# Refining a minibinder against a SnoaL-like protein

The target is a SnoaL-like domain-containing protein from Pseudomonadota, possibly one domain of a longer chain. Its site is a face of beta strands bordered by loops, which an 87-residue minibinder meets mainly through its third and fourth helices.

Target sequence: MDKQALKQFIDDFYQAWKERDAEKIPTFYDKNLKAYSDFNEITLEDILNRLEFSQRKFAEVNYGIQEVFIDEEQGKVSVRMKQRHIPRDGSEPVKWDAIMLYTIANHKITELWMSFYPNADYLNNA

Starting binder: MSRIEFDEEKLRAVGVSPGAIEEYRRGLDRVAEEAADLTNSQVLDRLFQAAKGLIAILREQPGLTDEQKDTVFDVIHNAMVSYLEAR

The two are predicted to dock like this:
């Protein structure tokens, strides 16, 4: 995939997450995905559990891409982003700063490193 | 040959300790020493891993403002991108 195709893939991926589309989101990941959250290995199941939590807890989620670096030869994408998560219960929006690293091959994410502030454990410990 | 640059002054301004900054410096220097034998993908991963200590501060230090935390992530990502773009 060239840089334009990789950028479009990332935009489509974040659109699916904004929609919290449980049918579309799994199609972006390779079945043998290697994933790390705050430098700890997690599974695709863990990521999909984060989706389920988001659907239950938040009325709206927004992904603000701040900077993207793309190495098309290796299918590597680095994203600096800000996120806003709007709770259904009317409490204050939860804001995160994040860095995400994606390795993309055969139109699938094969490796993912992510780190968030506040701690991604918030999403897992609901 | 070239050192990987990062905005040390911004890190100090948001209260990152000298020890954590020195650890980040050392991690980046190790990446620079190995970079000639690595792909851009491998370099990017190692640059991110070198920042583990700085990112850990965001979870461990109460009372940091959103702006201070944003600054740490911006410094890290800017260093990663700037190095890869120049190489």
């Amino acid at each position: 995939m060239d840089k334009q195709a990789l950028k479009q893939f990332i935009d489509d991926f974040y659109q699916a997450w904004k929609e919290r589309d449980a049918e579309k989101i799994p199609t972006f990941y390779d079945k043998n995905l290697k994933a790390y959250s705050d430098f700890n290995e997690i599974t695709l199941e863990d990521i999909l559990n984060r989706l389920e939590f988001s659907q239950r807890k938040f009325a709206e989620v927004n992904y603000g891409i701040q900077e993207v670096f793309i190495d098309e030869e290796q299918g590597k994408v680095s994203v600096r982003m800000k996120q806003r998560h709007i709770p259904r219960d009317g409490s204050e929006p939860v804001k995160w700063d994040a860095i995400m690293l994606y390795t993309i091959a055969n139109h699938k994410i094969t490796e993912l490193w992510m780190s968030f502030y506040p701690n991604a454990d918030y999403l897992n410990n609901a | 040959m070239s050192r990987i640059e990062f905005d040390e002054e911004k890190l100090r301004a948001v209260g990152v300790s000298p020890g954590a900054i020195e650890e980040y410096r050392r991690g980046l220097d190790r990446v620079a020493e190995e970079a000639a034998d690595l792909t851009n993908s491998q370099v990017l991963d190692r640059l991110f891993q070198a920042a583990k200590g700085l990112i850990a501060i965001l979870r461990e230090q109460p009372g940091l403002t959103d702006e201070q935390k944003d600054t740490v992530f911006d410094v890290i990502h800017n260093a990663m991108v700037s190095y890869l773009e120049a190489r």

All structures and binding effects here are computed estimates, and none has been measured. Each candidate makes one swap in the current lead, the best design so far, which is replaced only by an improvement.

## Asp66Glu

The predicted verdict on Asp66Glu is a large loss. In helix 4, aspartate only grazes the target's Lys95 and Asp97, while the longer glutamate rests against Lys95. The charge is unchanged, and the contacts do not explain the drop.

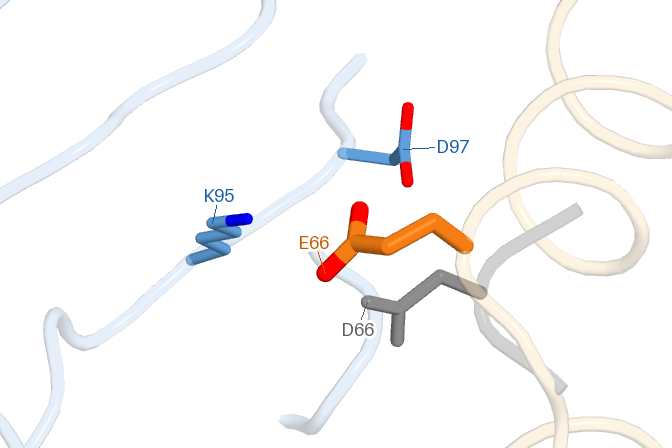
Asp66Glu near the target's Lys95 and Asp97, with the old side chain gray, the new one orange and target residues blue. The close-ups each come from a single predicted structure, whose polar contacts are dashed; a bond that most other predictions lack is treated as absent in the text.

## Ser41Phe

After Ser41Phe, the binder is predicted to hold the target far more loosely. This helix 3 serine nestles against the target's Gln74 and Lys76. With phenylalanine, no reliable binding arrangement emerges, perhaps because the ring lacks room.

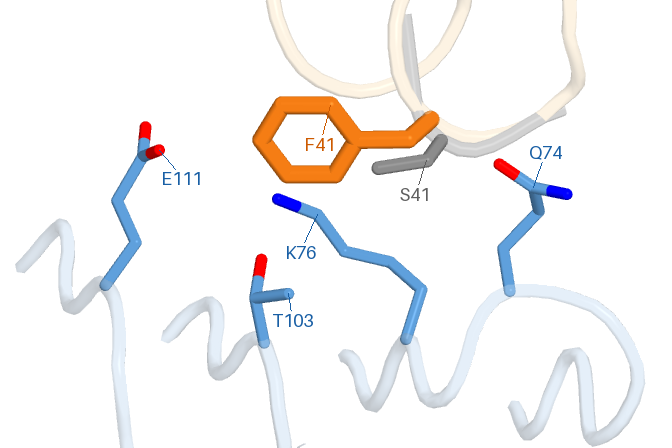
Ser41Phe, overlaid on the earlier pose, with the target's Gln74, Lys76, Thr103 and Glu111.

## His77Trp

His77Trp seems to help greatly in the prediction, and it becomes the current lead. In helix 4, histidine hydrogen-bonds to the target's Glu67 and Ser78. Tryptophan gives up those bonds and a contact with Ile99, but spreads across the target's Glu67, Val68, Phe69, Ser78, Val79 and Arg80. Broader coverage of the strands probably outweighs the lost polar bonds. The binder's Ser41 also gains a hydrogen bond to the target's Lys76.

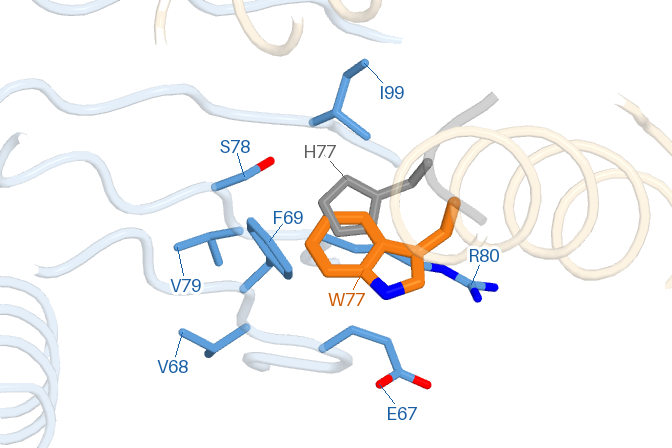
His77Trp among the target's Glu67, Phe69, Ser78, Arg80 and neighbors.

## Leu44Met

Given Leu44Met, the candidate is expected to fall far short of the current lead. Both side chains reach from helix 3 to the target's Phe69, Lys76 and Leu101. Flexible methionine may brace the helix less well than branched leucine, since the binder's Ile55 loses the target's Ile99.

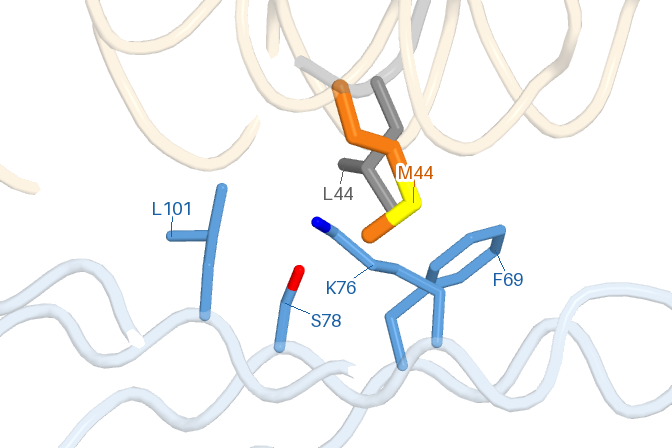
Leu44Met with the target's Phe69, Lys76, Ser78 and Leu101.

## Gln61Asn

With Gln61Asn, modelled binding deteriorates sharply. This loop glutamine merely brushes the target's Tyr117, and the shorter asparagine makes no lasting contact. Contacts shift along helix 3, but so small a local change does not readily explain the penalty.

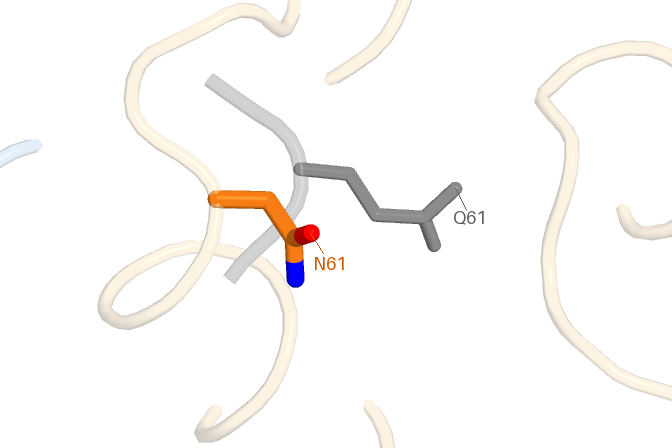
Gln61Asn, with no target residue near enough to draw.

## Ser41Arg

Ser41Arg is computed to reduce affinity greatly. Serine's hydrogen bond to the target's Lys76 gives way to a complex that cannot be placed reliably. Arginine adds positive charge near that lysine, but its bulk, shared with phenylalanine, is the simpler suspect.

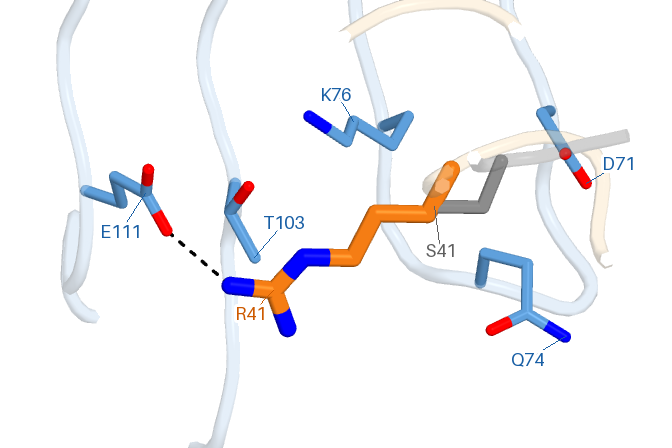
Ser41Arg with the target's Asp71, Gln74, Lys76, Thr103 and Glu111.

## Leu58Ala

The predicted call for Leu58Ala is a heavy loss. Leucine in helix 3 leans on the target's Tyr117, which alanine hardly reaches, and the binder's Ile55 also loses the target's Ile99. A lone methyl group may leave too little nonpolar bulk here.

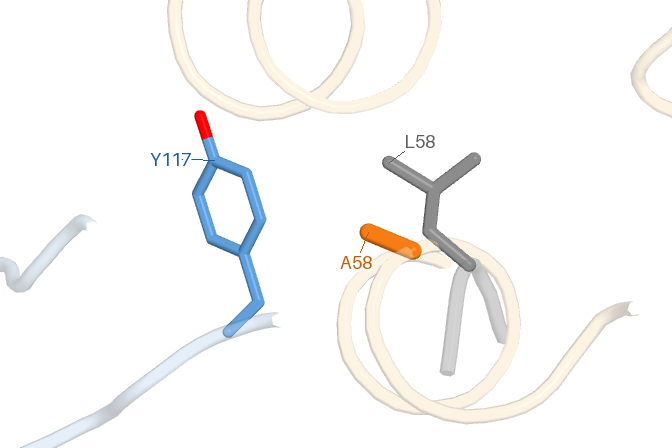
Leu58Ala beside the target's Tyr117.

## Asp45Tyr

After Asp45Tyr, the modelled grip is much looser than the current lead's. Aspartate in helix 3 forms a salt bridge with the target's Lys76. Tyrosine instead lies against the target's Leu101, Glu111 and Trp113 and hydrogen-bonds to Thr103. These additions apparently cannot repay the lost charge pair and the loss of the binder's Ser41 hydrogen bond.

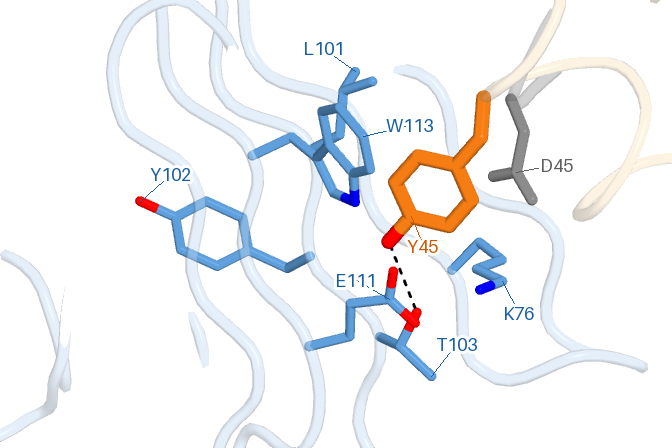
Asp45Tyr with the target's Lys76, Leu101, Thr103, Glu111 and Trp113.

## Lys69Ile

Lys69Ile appears to hurt predicted binding badly. Either residue, in helix 4, touches the target's Asp97 and Tyr117. Lysine may suit this spot because its long chain can lie along the ring while its positive tip complements the acid, something isoleucine cannot offer.

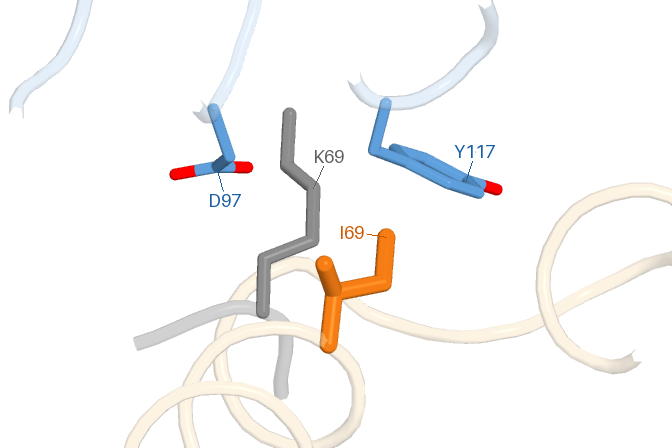
Lys69Ile with the target's Asp97 and Tyr117.

## Phe48Ile

With Phe48Ile, the candidate is expected to trail the current lead by a wide margin. This helix 3 ring covers the target's Ile99, Met100, Leu101, Trp113, Met114 and Ser115. Isoleucine yields no trustworthy docking, suggesting that this patch needs a broad, flat side chain as well as hydrophobicity.

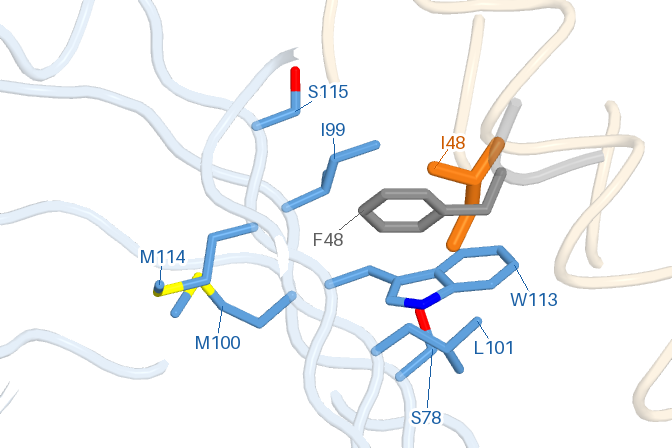
Phe48Ile, overlaid on the earlier pose, with the target's Ile99, Leu101, Trp113, Ser115 and neighbors.

## Ser41Gln

For Ser41Gln, computed binding worsens steeply. Glutamine could in principle hydrogen-bond to the target's Lys76 as serine does, yet the complex is again uncertain. Aromatic, charged and neutral polar replacements all fare poorly, which points to size.

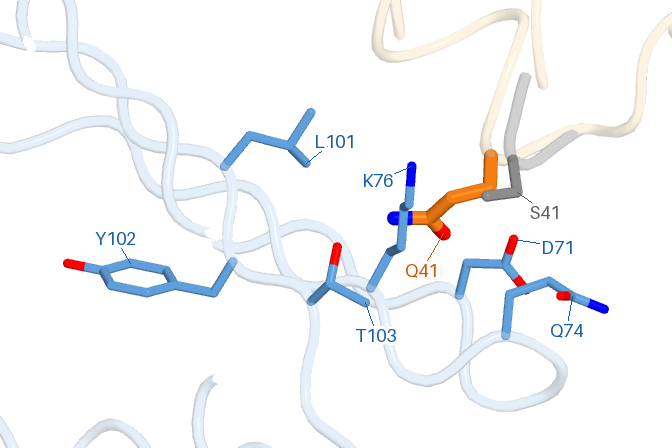
Ser41Gln, overlaid on the earlier pose, with the target's Asp71, Gln74, Lys76 and neighbors.

## Ile55Val

Ile55Val is predicted to lower affinity. Isoleucine reaches from helix 3 to the target's Ile99. Valine, one carbon shorter, loses that contact and only skims the target's Ser115, Phe116 and Tyr117, so reach seems to matter.

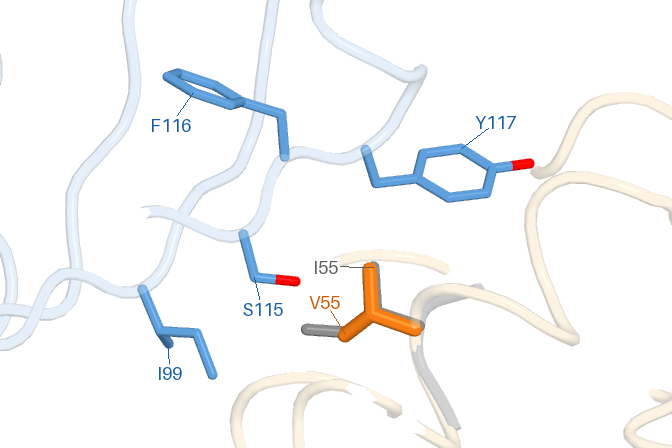
Ile55Val with the target's Ile99, Ser115, Phe116 and Tyr117.

## Phe73Gly

The computed result for Phe73Gly is a major loss. This helix 4 ring sits among the target's Arg80, Asp97, Ala98, Ile99 and Tyr117, whereas glycine scarcely meets Arg80 and Tyr117. The swap likely leaves a cavity and may also loosen the helix.

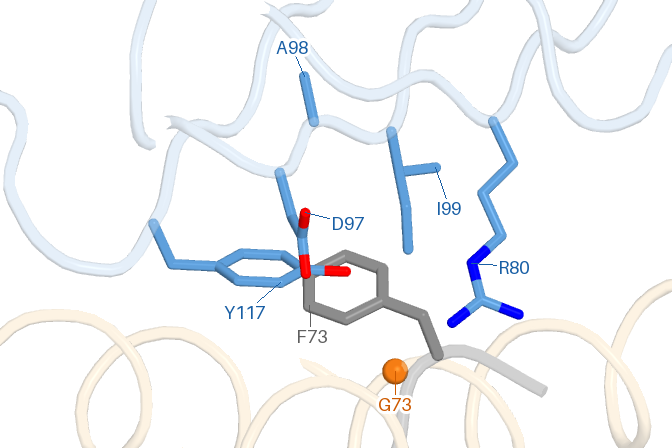
Phe73Gly with the target's Arg80, Asp97, Ala98, Ile99 and Tyr117.

## Lys52Ala

After Lys52Ala, the binder is predicted to hold on more tightly, and this candidate becomes the current lead, retaining Trp77. Lysine in helix 3 hydrogen-bonds to the backbone of the target's Asp38 and touches Phe39 and Ser115. Alanine keeps only the Phe39 contact. A small, helix-favoring residue may fit this loop better and avoid the cost of confining a flexible, charged chain.

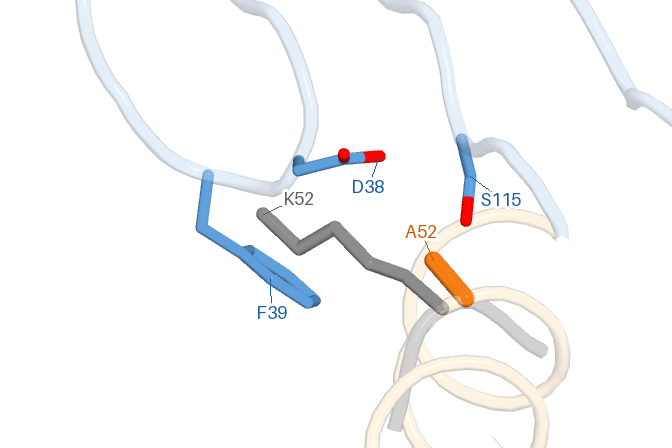
Lys52Ala with the target's Asp38, Phe39 and Ser115.

## Leu58Val

Leu58Val seems to make little difference to predicted binding, so leucine stays. Like alanine, valine has only slight contact with the target's Tyr117, but here the binder's Arg59 moves against that ring. This compensation, valine's extra bulk or the presence of Ala52 could explain the milder outcome.

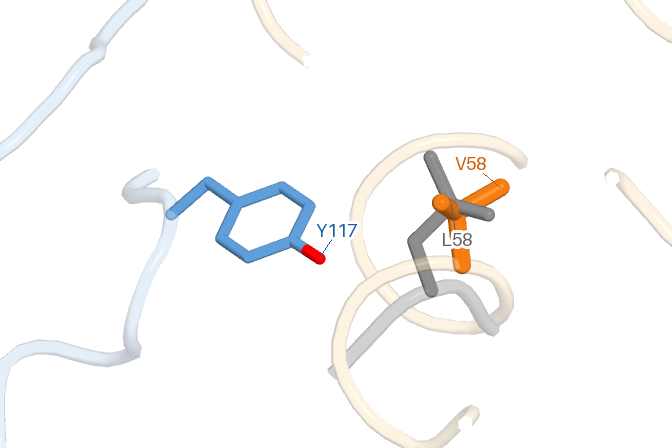
Leu58Val beside the target's Tyr117.

## Phe48Tyr

Given Phe48Tyr, the candidate is expected to roughly equal the current lead, and phenylalanine stays. Tyrosine keeps contact with the target's Ile99, Leu101 and Trp113, loses Met100, and adds hydrogen bonds to Ser115 and the Met114 backbone. The ring appears to be what counts, and the new bonds may only repay the cost of taking a hydroxyl out of water.

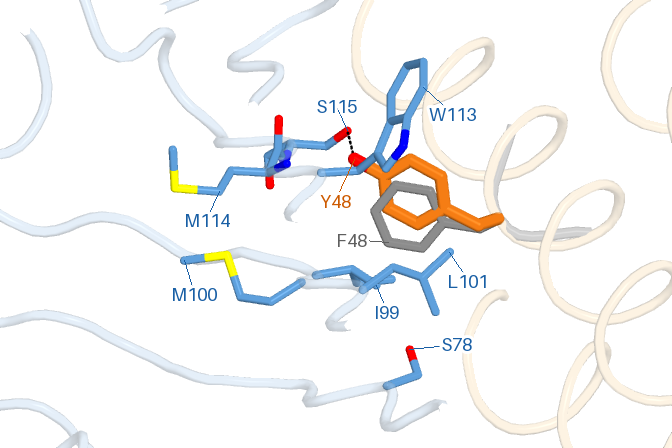
Phe48Tyr with the target's Ile99, Leu101, Trp113, Met114, Ser115 and neighbors.

## Ile55Ser

With Ile55Ser, modelled binding declines severely. Serine loses the target's Ile99 and makes only glancing contact with Ser115 and Tyr117. Smaller and more polar than valine, it takes a larger penalty, consistent with a need for nonpolar reach.

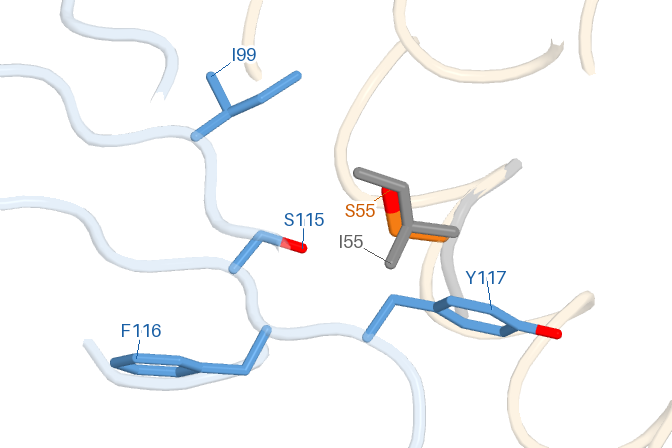
Ile55Ser with the target's Ile99, Ser115, Phe116 and Tyr117.

## The resulting design

The best design carries His77Trp and Lys52Ala. It is predicted to bind far better than the starting binder, with a confidently modelled interface.

Final binder: MSRIEFDEEKLRAVGVSPGAIEEYRRGLDRVAEEAADLTNSQVLDRLFQAAAGLIAILREQPGLTDEQKDTVFDVIWNAMVSYLEAR

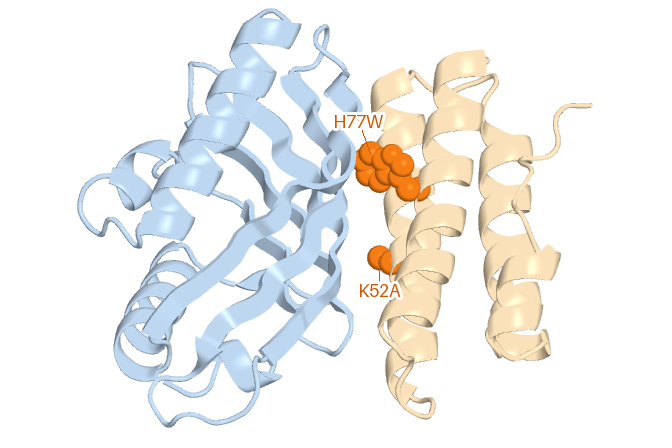
The final complex, with the target pale blue, the binder pale orange and the His77Trp and Lys52Ala side chains as orange spheres.

## What this target wants

The predictions favor aromatic rings across the strands: binder Trp77 over the target's Glu67 to Phe69 and Ser78 to Arg80, binder Phe73 between the target's Arg80 and Tyr117, and phenylalanine or tyrosine at binder position 48 over the target's Ile99, Leu101 and Trp113. Branched nonpolar side chains support them, with leucine at binder position 44, isoleucine at 55, and leucine or valine at 58.

At the margins, they favor small binder residues, Ser41 and Ala52, and complementary charges: binder Asp45 with the target's Lys76, and binder Lys69 near the target's Asp97. The binder's Arg59, Asp70 and Asp74 form modelled salt bridges with the target's Asp38, Lys82 and Arg80, respectively, though no swap tests them.

The predictions argue against enlarging binder position 41, removing the rings at 48 or 73, shortening 55, cutting 58 to alanine, or trading the charges at 45 and 69 for hydrophobic bulk. Even conservative swaps at binder positions 44, 61 and 66 carry large predicted costs, so chemical similarity alone is a poor guide here.